The starting design was an antibody Fv modelled against a surface-adhesin protein E-like domain-containing protein from Achromobacter.

Target sequence: MKFQLLVVAALLGSSAHAAGWQYITPDHKAAGQFDVDRTSRYGRFATAWAKFEYATAQTLPRTGKAYDLVLTRFLFDCESGRGGVMQNRMYLRGQEQEVLAIPFDVVRSSMLNGLPAASPIQLLMNTACRRPSQAGEPQIE

Starting design: VH: QITLKESGPTLVKPTQTLTLTCTVSGFDLSRAIINWIRQPPGKALEWLGVILPGFYERYNAAFMSRLTITKDNSKNQVVLTMNNMDPVDTATYYCARYSQKRDPNGIDYWGQGTLVTVSS VL: DIQMTQSPSSLSASVGDRVTITCKASQDIRKYLAWYQQKPGKAPKLLIYDASKRETGVPDRFSGSGYGTDFTFTISSLQPEDIATYFCQQLWDVPYTFGQGTKLEIK

In silico complex, binder last:
Amino acid sequence: MKFQLLVVAALLGSSAHAAGWQYITPDHKAAGQFDVDRTSRYGRFATAWAKFEYATAQTLPRTGKAYDLVLTRFLFDCESGRGGVMQNRMYLRGQEQEVLAIPFDVVRSSMLNGLPAASPIQLLMNTACRRPSQAGEPQIE
Amino acid sequence: QITLKESGPTLVKPTQTLTLTCTVSGFDLSRAIINWIRQPPGKALEWLGVILPGFYERYNAAFMSRLTITKDNSKNQVVLTMNNMDPVDTATYYCARYSQKRDPNGIDYWGQGTLVTVSS
Amino acid sequence: DIQMTQSPSSLSASVGDRVTITCKASQDIRKYLAWYQQKPGKAPKLLIYDASKRETGVPDRFSGSGYGTDFTFTISSLQPEDIATYFCQQLWDVPYTFGQGTKLEIK
Repeated sequence: MKFQLLVVAALLGSSAHAAGWQYITPDHKAAGQFDVDRTSRYGRFATAWAKFEYATAQTLPRTGKAYDLVLTRFLFDCESGRGGVMQNRMYLRGQEQEVLAIPFDVVRSSMLNGLPAASPIQLLMNTACRRPSQAGEPQIE
Repeated sequence: QITLKESGPTLVKPTQTLTLTCTVSGFDLSRAIINWIRQPPGKALEWLGVILPGFYERYNAAFMSRLTITKDNSKNQVVLTMNNMDPVDTATYYCARYSQKRDPNGIDYWGQGTLVTVSS
Repeated sequence: DIQMTQSPSSLSASVGDRVTITCKASQDIRKYLAWYQQKPGKAPKLLIYDASKRETGVPDRFSGSGYGTDFTFTISSLQPEDIATYFCQQLWDVPYTFGQGTKLEIK
């Protein structure tokens, strides 16, 4: 399975919530939640966290490791309105299995995608991009 | 000195699988963005796909069903695999680095290219 | 897919001439455009990124301009070593498509 932003966007339903965790039913594999209180703004860019829970454990094709939960950190370009995945942390029954990340200093706006209009992830971007800007750059957590 | 070098040249038969290895030097592959691009003889460049840090990949939809890009950071290698080759896939194949300047848009270092010939 | 249309497909000019090549995108790509030089048997070389910025080591006779859909590449005073094919590339959206190229020859 190729792991791409477009796949993640397709898994996120159309539901939205202004604060706290937001339940999303993108397809039959995962339930998604956005944490609107874990949003941050870094000048032109913003970040936000989401949680995706799988009823059936999934397998990472590259390593064979199993996971049933992914913590995803999105990166948004508030100027272009595009976003992507900066970090995934994968867990199996609470135990960390893998961390995949793109350090901020290597991310490029041209590698980010447009977000579906009025989608939960677009609303998350709008929330994150309204935050007061803080100094520095987002670091891999 | 930054270098990228594709394996080959390669002759494959129709329906066979192409595997090309790009070996890089002079930069940290784990922080780099590597593209594969091809050029059929006398024709325009075609962008095939890219692999990013964290093993994220983007592909040209025209090739997505038969194209895979992988990498091994410890070996400084990026690998292109393309299934079900056809004579129209005959081209020079390049691996190339996206610029590492903060948020510029351009491909600044290219391999020398490798000729792939697909014929019976 | 975003189509990149270059004009002209070939061009013949004298040493010292101003040379202009255009590239038109099928949709708004903002500033996400690069220009490359490719000599026979060689890989492309990046000249201009972000529509108008010269790559390190590129002579100042090479320049680029444009925003949105219409882009221009200029060689202010053509030199013998500038014989090559020139390509634009958009980097706004996947696939990052190239123009067909402009073959530049010296009269």

All structures and outcomes here came from computational prediction, not measurement. Numbering runs sequentially along each chain and follows no antibody scheme.

The Fv sat across target residues 102 to 113, a partly helical stretch. Heavy I33, L52 and P53 covered a hydrophobic patch formed by target I102, V106 and M111, while heavy Y56 reached the adjoining strands. CDR-H3 ran along target R108 to S110, and heavy R31, R102 and D103 made salt bridges with target D105, E137 and R44, respectively. Light W92 rested against target R82, and light Y96 hydrogen-bonded to the backbone of target S110. Each variant was compared with the baseline, meaning the best design up to that point.

## Heavy I33V/Y59W

With heavy I33V/Y59W, the binder was predicted to bind far more strongly, and this variant became the baseline. In CDR-H1, the shorter valine kept target M111 and touched S110 in place of V106. In CDR-H2, heavy Y59 had leaned on target K2, whereas tryptophan found no lasting partner.

The pose shifted, bringing heavy P53 onto target M111 and giving light W92 a backbone hydrogen bond with target G114. Heavy Y98 and N105 lost their hydrogen bonds to target S110, and the bridge to target E137 broke. The new seating may explain the gain, but this variant could not separate the swaps.

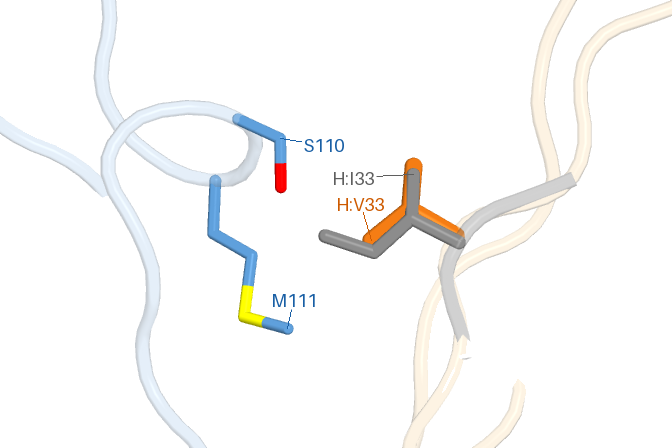
Heavy I33V with the old binder laid onto the new pose, showing the old side chain in gray, the new in orange, and target S110 and M111 in blue. Only one of the repeated predictions is pictured each time, with dashes for its possible hydrogen bonds; the text counts only contacts that most of the models share.

## Light D93E

Light D93E made the binder a looser partner in the model and was dropped. The CDR-L3 aspartate had lain against target N113; glutamate only grazed target A19, N113 and G114, although light V94 picked up target G20. Since the charge was unchanged, the extra length probably fitted poorly.

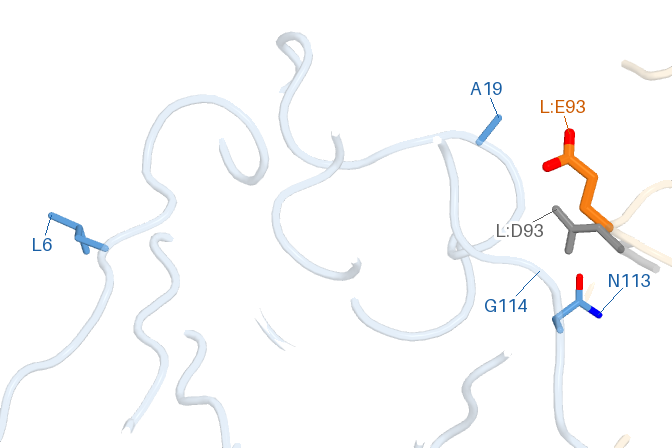
Light D93E beside target A19, N113 and G114.

## Heavy R102I

Predicted binding for heavy R102I was worse than for the baseline, which stayed. The CDR-H3 arginine had shared a backbone hydrogen bond with target S109 while sitting near the like charge of target R108. Isoleucine removed that repulsion, but the pose moved, the bond disappeared and only a faint contact with R108 remained. A branched, nonpolar residue may suit this loop poorly.

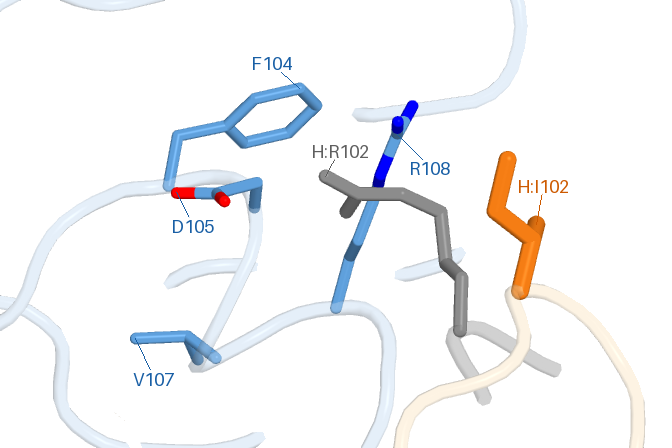
Heavy R102I near target F104, D105, V107 and R108.

## Light Y96F

For light Y96F, computed binding deteriorated sharply, and the swap was not kept. This CDR-L3 tyrosine hydrogen-bonded to target N113 in the baseline. Phenylalanine lacks only the hydroxyl, which suggests that group mattered, but the variant could not be placed reliably enough to read its contacts.

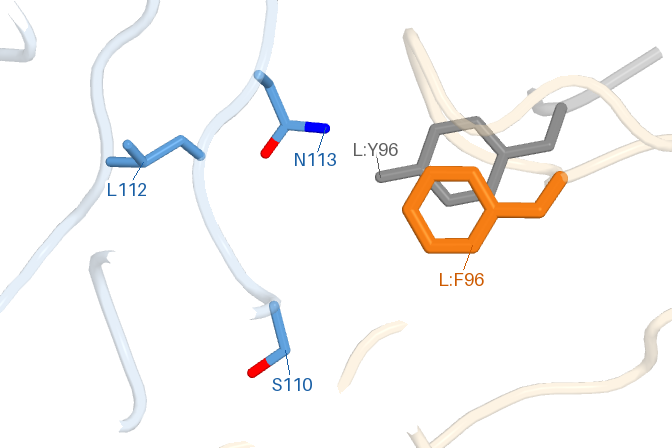
Light Y96F with target S110, L112 and N113.

## Light W92Y

Against the baseline, light W92Y came out far worse in the prediction and was set aside. In CDR-L3, tyrosine still touched target R82 and G114 and kept the backbone bond with G114. However, the hydrogen bond from the binder's backbone to R82 was lost, and the pose changed. The larger indole may have held the loop in position for that bond.

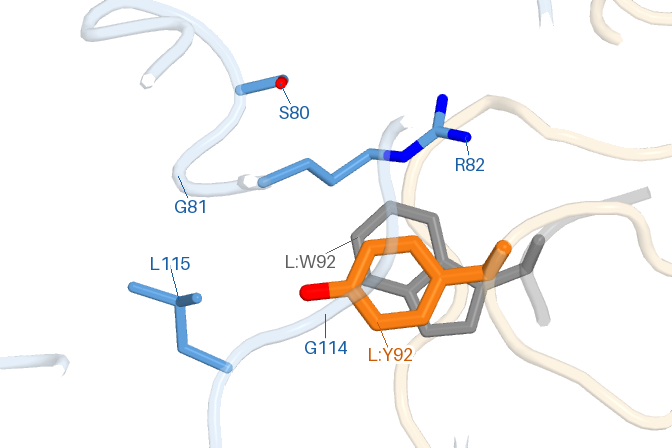
Light W92Y among target S80, R82, G114 and L115.

## Light Y96I

The binder with light Y96I was expected to bind far less avidly, so the baseline stood. Isoleucine lost the hydrogen bond to target N113 and made no consistent contact as the Fv shifted. Neither an aromatic nor an aliphatic hydrophobe had replaced tyrosine, again pointing to its hydroxyl.

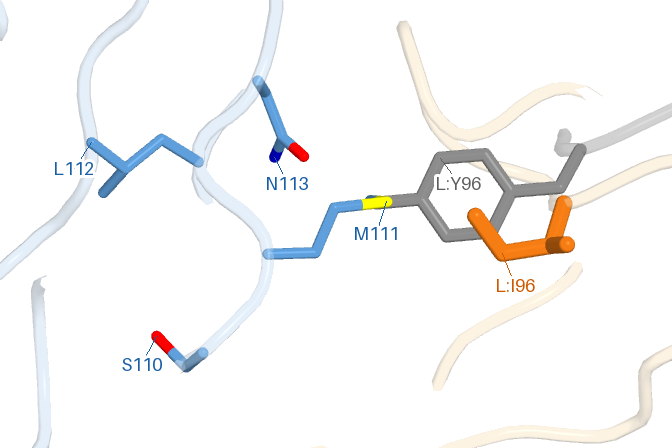
Light Y96I alongside target S110 to N113.

## Light D93S

With light D93S, the binder was predicted to bind more strongly, and the swap joined the baseline. Serine lay against target N113 as aspartate had, and the backbone of neighbouring light V94 gained a hydrogen bond to that asparagine. Taken with the glutamate result, this suggests that a small, neutral side chain let CDR-L3 settle closer to the target loop.

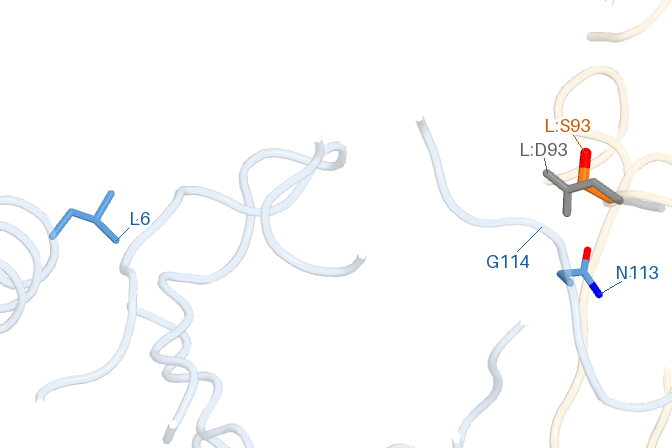
Light D93S beside target L6, N113 and G114.

## Heavy N105Y

Heavy N105Y gave a much looser modelled partner and was not carried forward. The CDR-H3 asparagine had hydrogen-bonded to target R82 and S109, while tyrosine held no steady contact. The pose shifted, and heavy V33 and P53 came off target M111, though heavy D103 gained a salt bridge with target R108. The ring was probably too bulky for this polar site.

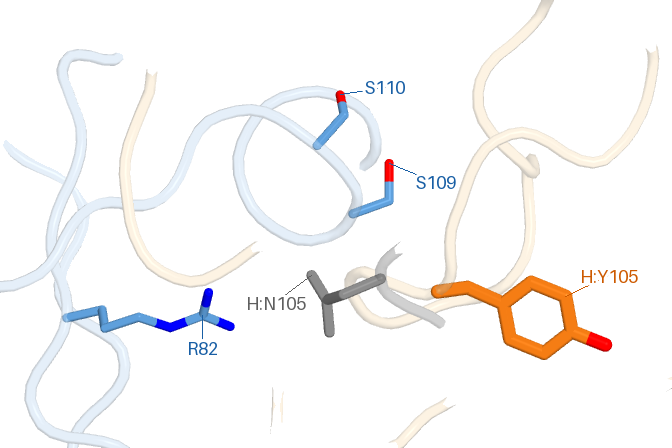
Heavy N105Y with target R82, S109 and S110.

## Heavy L52W/light W92H

Predicted binding for heavy L52W/light W92H was far worse than for the baseline, and neither swap was kept. Heavy L52 in CDR-H2 had rested on target M111, and light W92 had engaged target R82 and G114. The variant had no dependable pose, so contacts could not show whether the larger heavy residue, the smaller light one or both were responsible.

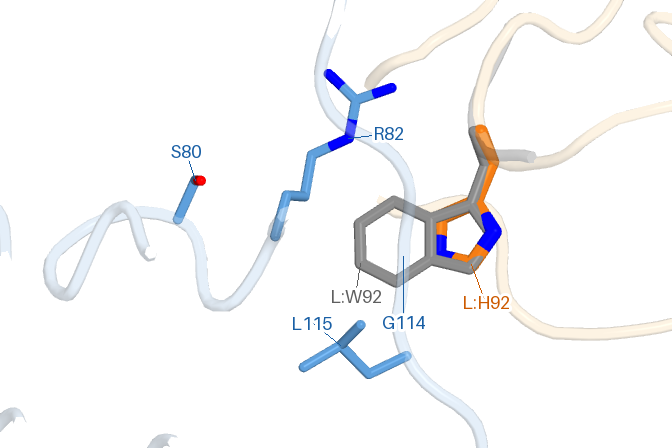
Light W92H near target S80, R82, G114 and L115, with the variant laid onto the earlier design's pose.

## Heavy R58F

For heavy R58F, computed binding held about steady, and the baseline kept arginine. That CDR-H2 residue had only brushed target V85 and M111. Phenylalanine met target L5 instead, and light V94 gained contact with target N113. By this stage the position seemed to contribute little.

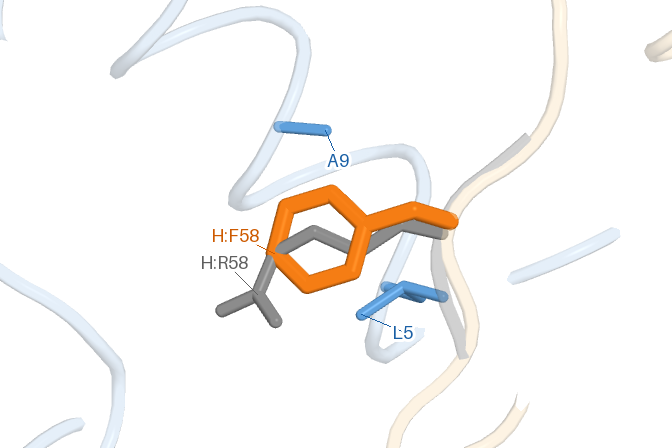
Heavy R58F near target L5 and A9, with the old binder laid onto the new pose.

## Heavy L52N/light W92V

Against the baseline, heavy L52N/light W92V came out far worse in the prediction and was dropped. The model gave no trustworthy placement, leaving the new contacts unknown. Asparagine put a polar group where leucine had met target M111, and valine removed the broad ring beside target R82 and G114. Either could have been costly.

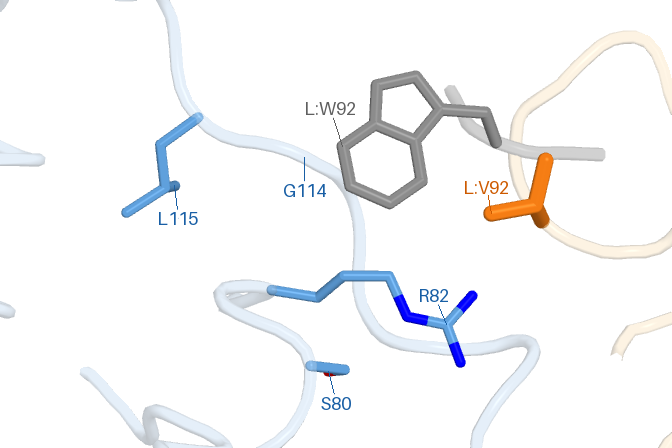
Light W92V with target S80, R82, G114 and L115.

## Heavy R102Y/N105Y

The binder with heavy R102Y/N105Y was expected to bind far less avidly, leaving the baseline unchanged. Heavy Y102 touched target R108, as arginine had, but lost the hydrogen bonds to the backbone of target V107 and S109. Heavy Y105 again gave up the bonds to target R82 and S109, and heavy V33 left target M111. Heavy N105Y had caused a large loss alone, so the share of heavy R102Y was unclear.

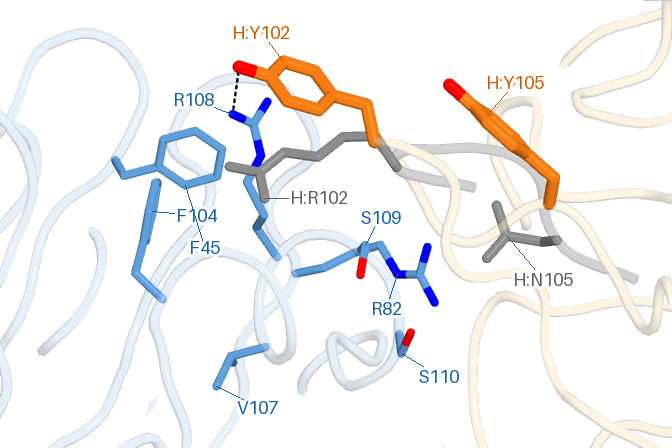
Heavy R102Y/N105Y beside target R82 and V107 to S110.

## Heavy Y98N

With heavy Y98N, the binder was predicted to bind more strongly, and this became the baseline. The CDR-H3 tyrosine had simply rested on target S110; asparagine kept that contact and added a hydrogen bond. Heavy N105 also settled onto target S109 and bonded to the backbone of target S110, while heavy V33 lost touch with that serine. A compact amide apparently matched these small polar residues better than a ring did.

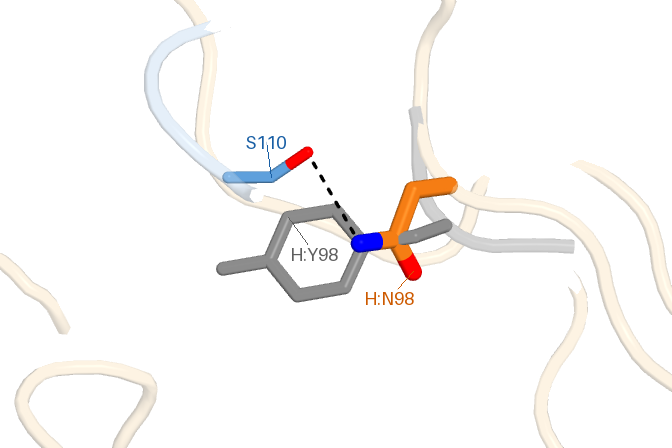
Heavy Y98N next to target S110.

## Heavy Y56V/N105Y

Heavy Y56V/N105Y made a much looser partner in the model and was set aside. In CDR-H2, heavy Y56 had spread across target V85, N88, L100, A101 and I102, hydrogen-bonding to the backbone of N88 and L100. Valine reached only I102. Heavy Y105 once more lacked a stable contact. The tyrosine at heavy 56 looked valuable, but its removal was never tested apart from the damaging heavy N105Y.

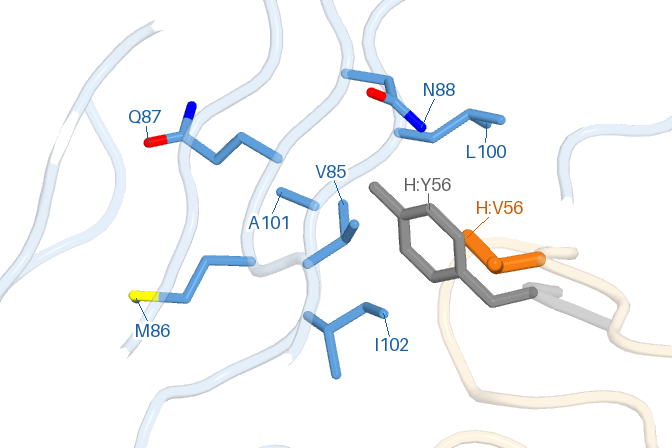
Heavy Y56V facing target V85 to N88 and L100 to I102.

## Heavy W59Y

For heavy W59Y, computed binding stayed about level, and tryptophan remained in the baseline. Neither residue made lasting contact with the target. Because restoring the starting tyrosine changed so little, heavy I33V was the likelier source of the first variant's gain, although this comparison was made in a later background.

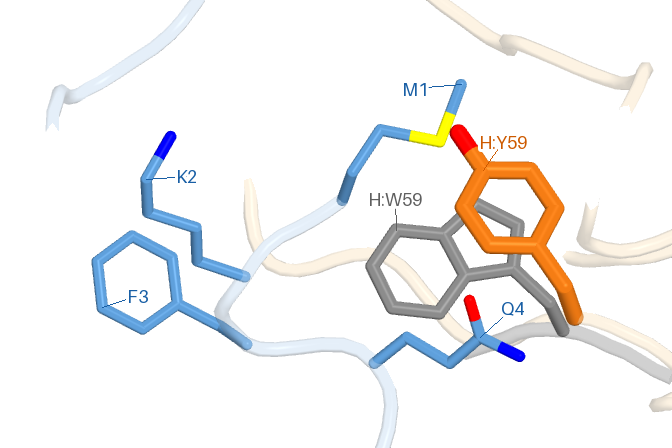
Heavy W59Y with target M1, K2, F3 and Q4.

## Heavy N98D/D103L

Against the baseline, heavy N98D/D103L came out far worse in the prediction and was not kept. Heavy D98 preserved the asparagine's packing and hydrogen bond with target S110. Heavy L103, also in CDR-H3, traded the salt bridge with target R44 for a nonpolar contact with target F45. New light-chain contacts with target S80 and S110 did not compensate. The lost bridge was the more obvious explanation, but the added charge at heavy 98 may also have hurt.

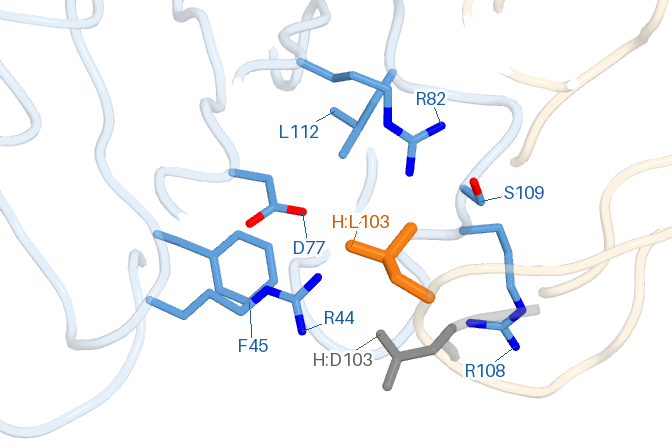
Heavy D103L among target R44, F45, D77, R82 and R108.

## The best design and what the target favored

The overall best design carried heavy I33V/Y59W/Y98N and light D93S. It was predicted to bind far better than the start, and its interface was modelled with confidence.

Final design: VH: QITLKESGPTLVKPTQTLTLTCTVSGFDLSRAVINWIRQPPGKALEWLGVILPGFYERWNAAFMSRLTITKDNSKNQVVLTMNNMDPVDTATYYCARNSQKRDPNGIDYWGQGTLVTVSS VL: DIQMTQSPSSLSASVGDRVTITCKASQDIRKYLAWYQQKPGKAPKLLIYDASKRETGVPDRFSGSGYGTDFTFTISSLQPEDIATYFCQQLWSVPYTFGQGTKLEIK

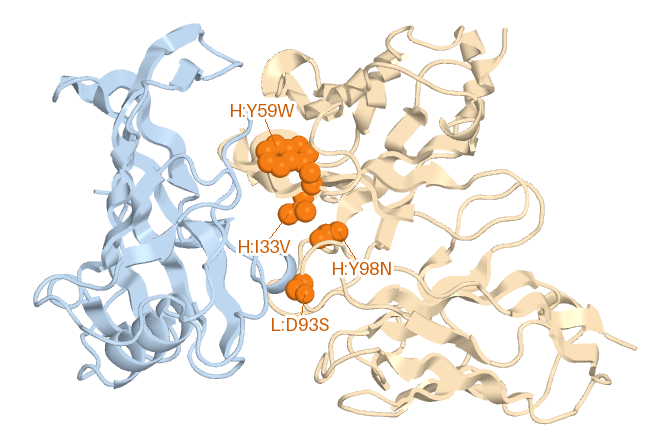
The whole final complex, with the target in pale blue, the binder in pale orange and the side chains that differ from the start as orange spheres.

The predictions favored modestly sized nonpolar residues over target I102, V106 and M111, supplied here by heavy V33, L52 and P53, with heavy Y56 spanning the neighbouring strands. Around target R82, S109 and S110 they favored compact hydrogen-bonding side chains, namely asparagine at heavy 98 and 105. Arginine did better than isoleucine at heavy 102, and aspartate at heavy 103 complemented target R44. Support for heavy 33, 52, 56 and 103 came only from contacts and paired swaps, and heavy 53 was never varied.

On the light chain, the models preferred tryptophan at 92 against target R82 and G114, with a small neutral residue at 93 and tyrosine at 96 facing target N113. Heavy 58 and 59 tolerated the swaps tried. The predictions argued against bulk at heavy 105, a longer acid at light 93, a smaller side chain at light 92 and loss of the hydroxyl at light 96, even where the swap looked conservative.